# Fitting a minibinder to a bacterial endonuclease domain-containing protein

The surface this binder covers is mostly one face of a helix in the target, a bacterial endonuclease domain-containing protein. Small alanines line its middle, with larger nonpolar, polar and charged side chains around them.

Target sequence: MHQHRSSKLKSQRDESTPIIREQARDLRKRLTVAERQLWDRLRRKGLGLLKFRRQHPIGPYIVDFYCAKHDLIVEIDGEIHNSQTISDTQRTQELQRRGYRLIRFTNDQVLHHIEAVCAAILAECKKPQ

The binder has 63 residues and meets this surface with three helices.

Starting binder: MSLKEELIQYVKELGEDYDEQIDKAETAYNAAKADGSPLFKRIASIFAEIIIELKKQKKEAEQ

Modelled complex:
Amino acid sequence: MHQHRSSKLKSQRDESTPIIREQARDLRKRLTVAERQLWDRLRRKGLGLLKFRRQHPIGPYIVDFYCAKHDLIVEIDGEIHNSQTISDTQRTQELQRRGYRLIRFTNDQVLHHIEAVCAAILAECKKPQ
Amino acid sequence: MSLKEELIQYVKELGEDYDEQIDKAETAYNAAKADGSPLFKRIASIFAEIIIELKKQKKEAEQ
């Protein structure tokens, strides 16, 4: 009589999970730093006298930064993984269907090119609606 | 106010004199150029114009 050792299989899965969890924590930390740095430029109408809100709810989504005057959503996405394809596309399409404009910046763009990012935000706001 | 004029004003808020403003604009230009995405190609083009304008203003102010 042979039986599967389901408890042994569960313990072996734990060995690969810690590596994945460490990678996820490192990604979140870098995204959190980038979000804070961009917020420091957007808060208190610090960029072009535009009012931005942070972590703003829109339907089932929470967006990183939102300017109501221009219906503009600004988000910071990591570049470490191409998992941005399907779920990000669906989210983008739904937000656009609801009437919002969305621009995305990579973590590296915000951390290393913040002035160019701020200029791009201003340029997007100057586009005709 | 045009987009170029608004971005010049933004850059002027980043530095106290023309040298610092030009340095900030050149840094932003180089970063956007190196990125190469469609959005940042547009931003690089605008910063190139801004750098020319700031250098012109600096020269006029020195006269």

Every structure and outcome here is computed, and only experiments could confirm them. Each trial applies one or more swaps to the reference, meaning the best design so far, and is compared with it.

## The target helix and its flanks

Trial 1. Binder E6 forms a salt bridge with target K126, L14 rests against target E115, and F40 sits among target F105, Q109, A116 and V117. Would E6->H + L14->F + F40->L hurt how this binder sticks to the target?

Prediction: Yes, it is expected to hurt badly, and the swaps are dropped. No reliable bound arrangement emerges, so there are no new contacts to read, and the blame cannot be assigned to any one swap.

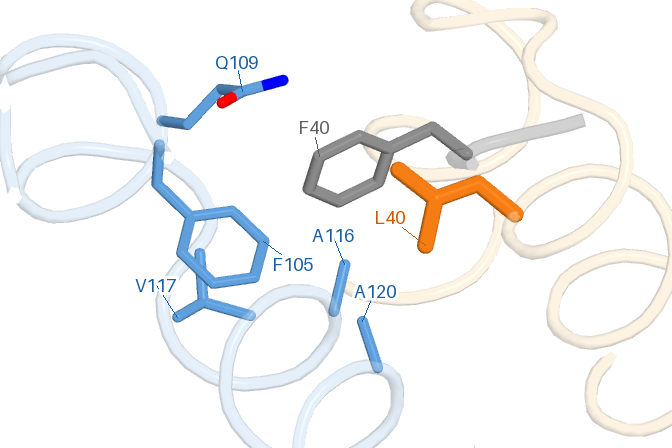
Binder F40->L near target F105, Q109, A116 and V117, with the old side chain gray, the new one orange and target residues blue. Each close-up shows one of several predicted models, with close polar atoms joined by dashes; some don't hold up in repeat predictions, and the text doesn't count them.

Trial 2. Binder Y10 lies against target L47, C118 and L122 and hydrogen-bonds to E115. How does Y10->A compare with the reference in affinity?

Prediction: Its computed affinity falls far short, so Y10 stays. The variant has no dependable placement on the target, probably because a methyl group cannot cover the nonpolar patch that the ring spans.

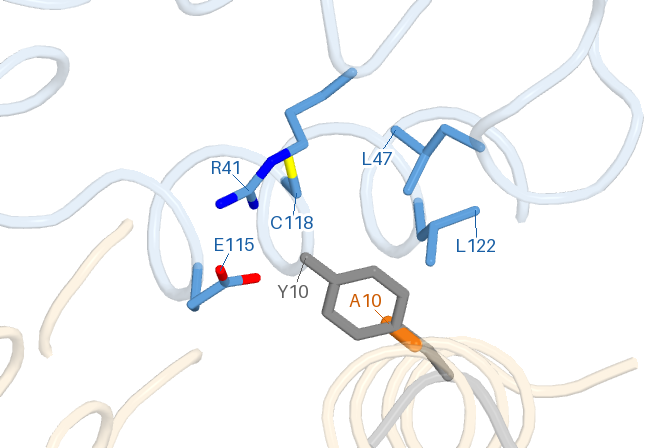
Binder Y10->A, laid onto the earlier design's pose, near target L47, E115, C118 and L122.

Trial 3. Binder D35, on helix 2, hydrogen-bonds to target Q109. How should D35->F rank against the reference?

Prediction: Above it, and this variant becomes the reference. F35 lies against target Q109 and H113, while binder I43 gains contact with target A123. A broad ring seems to offer more here than a hydrogen bond that must compete with water.

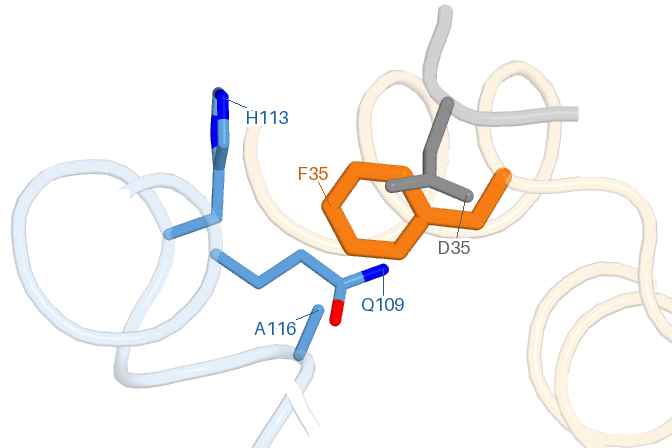
Binder D35->F beside target Q109, H113 and A116.

Trial 4. Binder A31, a turn away on helix 2, touches target H113. Does A31->V make this a better binder?

Prediction: No, it is modelled as a far worse one, and A31 stays. No convincing complex forms. Valine branches right next to the backbone, and that extra width may not fit so close to the target.

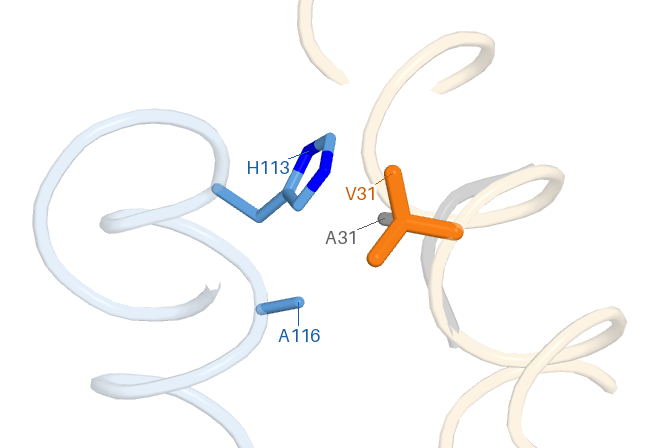
Binder A31->V beside target H113 and A116.

Trial 5. In the current reference, binder F40 on helix 3 nestles against target F105, A116 and A120. Would F40->I make the binder better?

Prediction: Probably not; it looks far worse, so F40 stays. The binder's position on the target becomes uncertain. Isoleucine is also nonpolar, which suggests that the ring's reach and flat shape are what suit this spot.

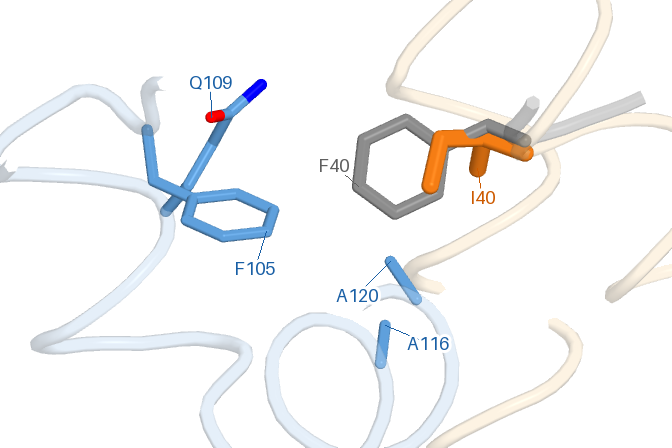
Binder F40->I among target F105, Q109, A116 and A120.

Trial 6. Binder Y10 now rests on target L47, E115, C118 and L122. Binder E13 has no steady partner on the target, and binder I43 covers target A119, A120 and A123. Would Y10->F + E13->T + I43->L tighten or loosen the grip?

Prediction: The modelled grip tightens, and all three swaps enter the reference. F10 keeps the tyrosine's neighbours, T13 still makes no lasting contact, and L43 covers target A119 and A120. The tyrosine hydroxyl appears dispensable, but the contacts do not explain the gain or single out a swap.

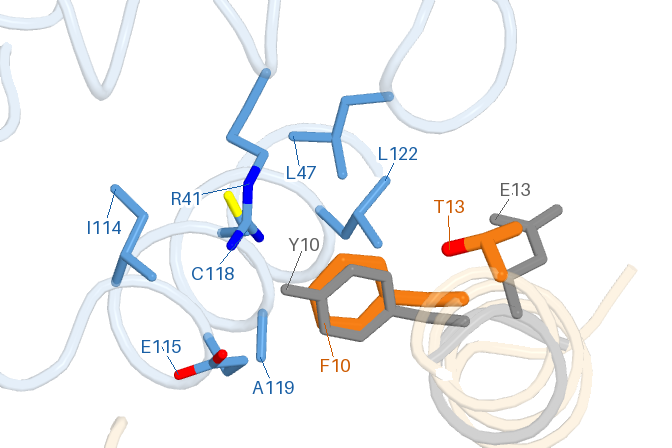
Binder Y10->F + E13->T, with target L47, E115, C118, A119 and L122.

## Where binder helix 2 meets target H113 and A116

Trial 7. Binder A31 still sets its methyl group against target H113. Would A31->T hurt how the binder sticks?

Prediction: Yes, it is predicted to hurt a great deal, and A31 stays. T31 hydrogen-bonds to target H113 and touches both H113 and A116, so contacts alone do not account for the loss. Threonine and valine share a branched shape, and their similar outcomes suggest that room is limited.

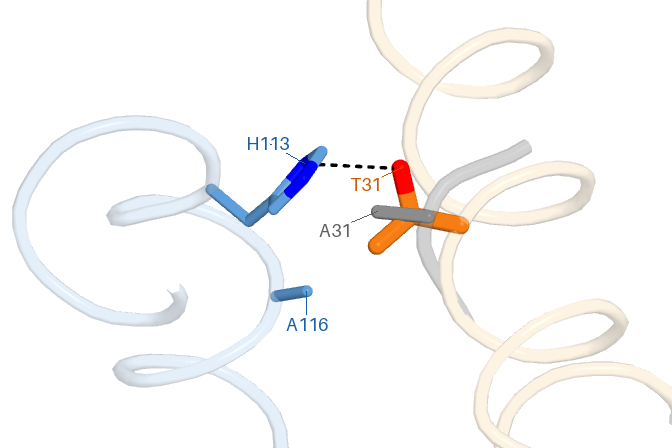
Binder A31->T beside target H113 and A116.

Trial 8. Binder A28 only grazes target E115 and A116. How does A28->I compare with the reference in affinity?

Prediction: It is computed to outperform the reference, and takes its place. I28 sits firmly against both residues, probably filling space that alanine leaves open. Elsewhere, binder L7, F10 and L39 gain contact with target L122, A119 and I103 respectively, while binder E6 loses touch with target L122.

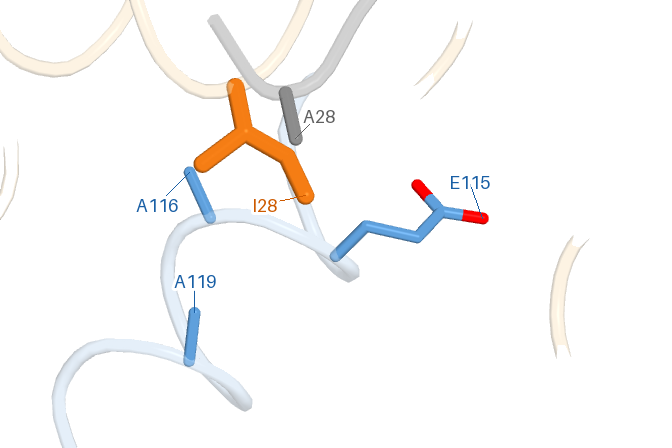
Binder A28->I beside target E115, A116 and A119.

## Around target L122 and K126

Trial 9. Binder E6, on helix 1, pairs its negative charge with target K126. How should E6->L rank against the reference?

Prediction: About level, so the reference is unchanged. L6 leans on target L122 and K126, and binder L39 loses contact with target I103. Either nonpolar contact makes up for the salt bridge, or neither contributes much.

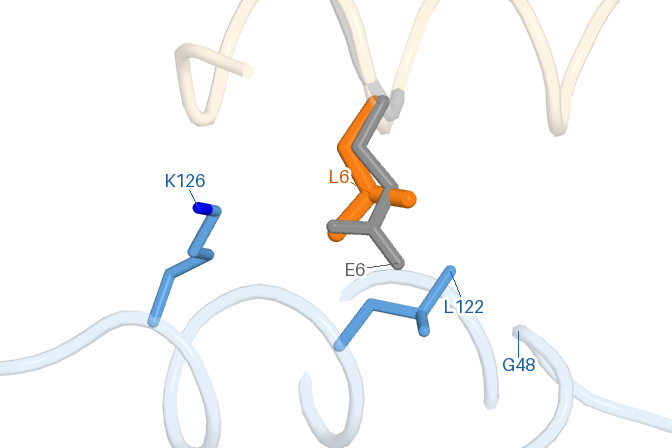
Binder E6->L near target G48, L122 and K126.

Trial 10. Binder E6 pairs with target K126, F10 spans target L47, E115, C118, A119 and L122, and F47 touches target A119. Does E6->D + F10->Q + F47->L make this a better binder?

Prediction: No, a far worse one is expected, and the swaps are dropped. D6 keeps the salt bridge, Q10 hydrogen-bonds to the side chain and backbone of target E115, and the binder's new L47 has no steady contact. Binder L3 takes over target L122 from L7, and binder L39 trades target F105 for A123 and E124. Lost aromatic packing is a plausible cause, though no swap is isolated.

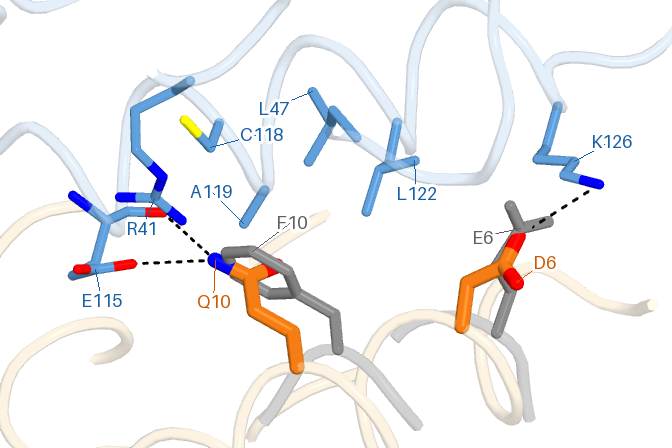
Binder F10->Q + E6->D, with target L47, E115, C118, L122 and K126.

Trial 11. Binder E6 still holds its salt bridge to target K126. Would E6->A make the binder better?

Prediction: Probably not; it looks about the same, and E6 stays. A6 only brushes target L122 and K126. Since even alanine serves, the salt bridge probably adds little, as is common for charge pairs exposed to water.

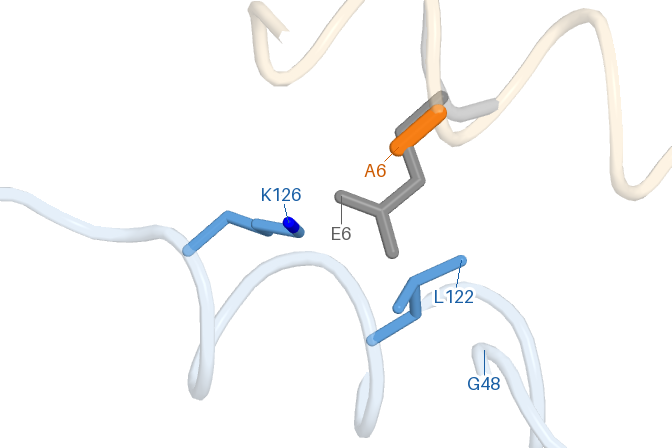
Binder E6->A near target G48, L122 and K126.

## From target Q109 along the helix face

Trial 12. Binder F35 lies against target Q109 and H113. Would F35->Y tighten or loosen the grip?

Prediction: Likely neither; the modelled grip is about the same, and F35 stays. Y35 touches the same residues, suggesting that the ring does the work and the hydroxyl is merely tolerated.

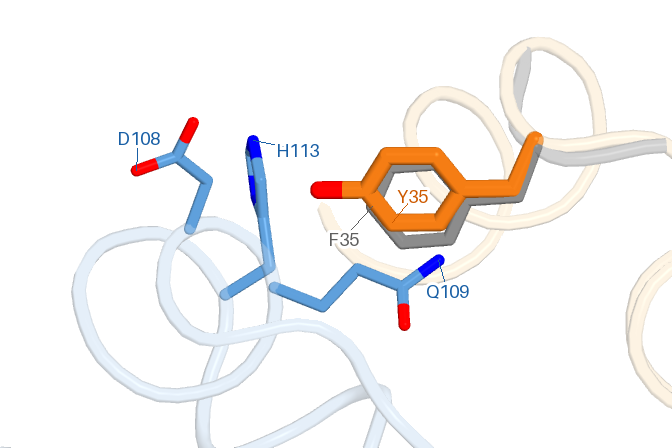
Binder F35->Y beside target D108, Q109 and H113.

Trial 13. Binder L14 touches target E115, I28 meets target E115 and A116, and F47 rests on target A119. Would L14->G + I28->G + F47->Y hurt how the binder sticks?

Prediction: Yes, a large loss is expected, and the swaps are dropped. No trustworthy bound structure emerges. Glycine removes side-chain packing and tends to destabilize helices, while tyrosine may bury a polar group; any of these could contribute.

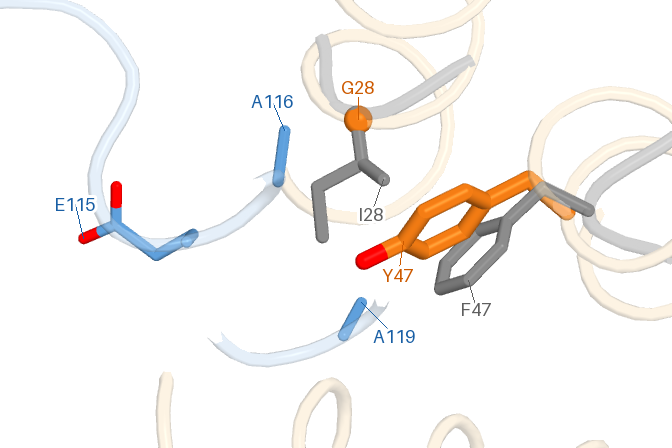
Binder I28->G + F47->Y, laid onto the earlier design's pose, near target E115, A116 and A119.

Trial 14. Binder E6 pairs with target K126, I28 meets target E115 and A116, and L43 covers target A119 and A120. How does E6->P + I28->T + L43->V compare with the reference in affinity?

Prediction: Its computed affinity is a close match, and the reference stands. P6 touches target K126, T28 keeps only target A116, and V43 retains the leucine's partners. Binder L3 gains target P128 and F40 gains target Q109, while binder R42 exchanges a hydrogen bond to the backbone of target A123 for a salt bridge with E124. These gains may offset the losses.

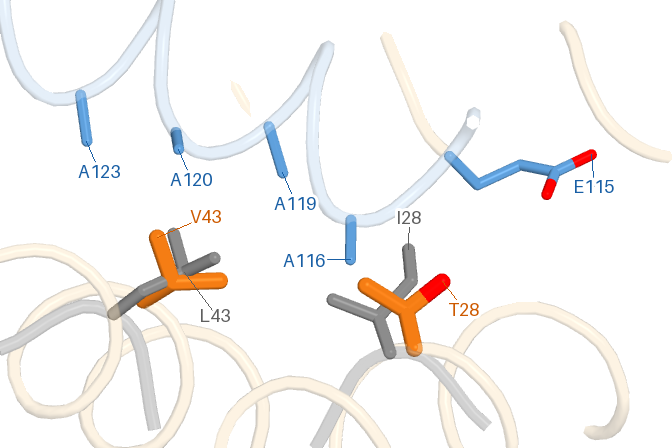
Binder L43->V + I28->T, with target E115, A116, A119, A120 and A123.

Trial 15. Binder L14 rests on target E115, which binder K24 only just reaches, and binder F47 touches target A119. How should L14->I + K24->R + F47->W rank against the reference?

Prediction: Far below it, so none is kept. I14 and W47 retain the old partners, and R24 lies against target E115 and forms a salt bridge with it. However, binder L39 loses target F105 and A120, and binder F40 loses target A116. The bulkier tryptophan might displace helix 3, but the swaps' effects cannot be separated.

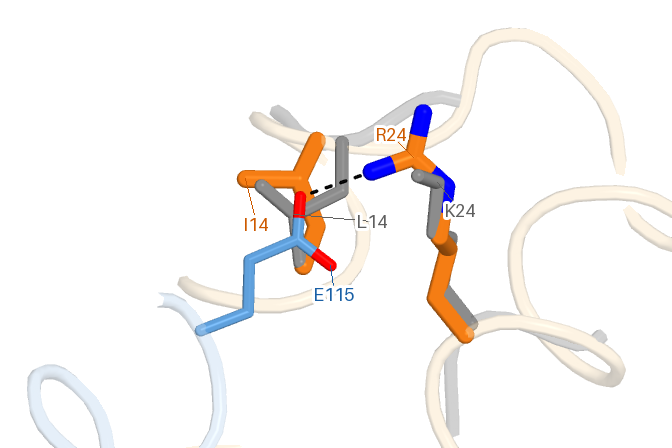
Binder L14->I + K24->R beside target E115.

Trial 16. Binder L7, on helix 1, sits against target A119 and L122. Does L7->F make this a better binder?

Prediction: No, it is modelled as much the same, and L7 stays. F7 keeps both partners and adds target A123. Binder E6 gains target L122 and F40 gains target Q109, while binder L3 loses target A123 and F10 loses target E115. The ring seems to redistribute contact without improving the fit.

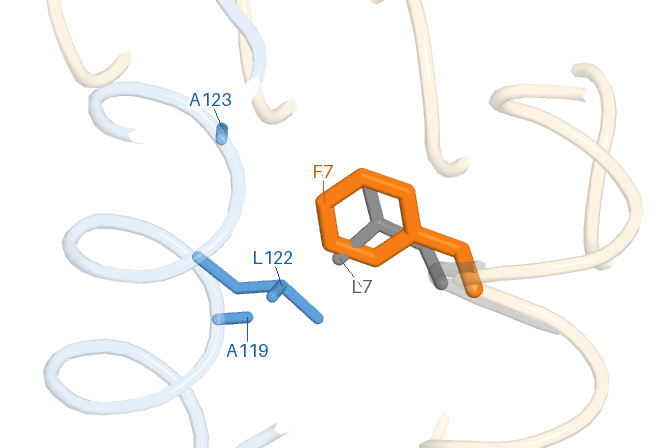
Binder L7->F beside target A119, L122 and A123.

## The whole interface

The best design is the reference from trial 8, carrying Y10->F + E13->T + A28->I + D35->F + I43->L. It is predicted to bind far better than the starting design, with a confidently modelled interface.

Final binder: MSLKEELIQFVKTLGEDYDEQIDKAETIYNAAKAFGSPLFKRLASIFAEIIIELKKQKKEAEQ

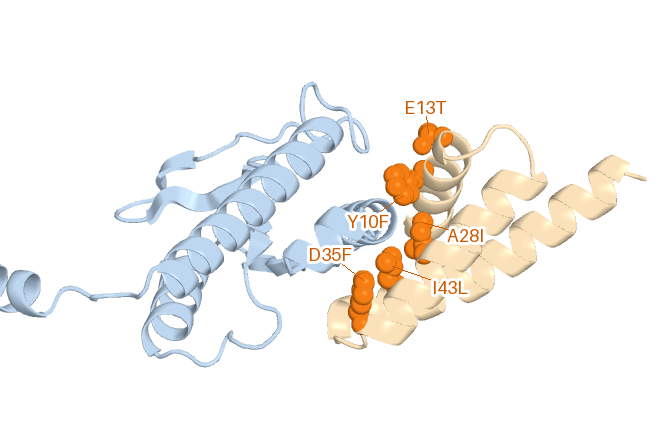
The whole final complex, with the target pale blue, the binder pale orange and side chains that differ from the start as orange spheres.

The predictions favor a largely nonpolar binder face with well-placed aromatic rings: at position 10 against target L47, C118 and L122, at 40 against target F105, A116 and A120, and at 35, either F or Y, against target Q109 and H113. Binder L7, L39, L43 and F47 complete the cover over target A119 and A120. At binder position 28, isoleucine is favored over alanine, though threonine is tolerated alongside other swaps. Position 31 does best as alanine, while position 6 accepts charged, small or larger nonpolar side chains.

The predictions argue against removing the ring at binder position 10 or 40 and against valine or threonine at 31. Changes at 14 and 47 deserve caution, although they appear only in combinations. Above all, they favor a close nonpolar fit, and an added hydrogen bond or salt bridge appears to be a poor trade for it.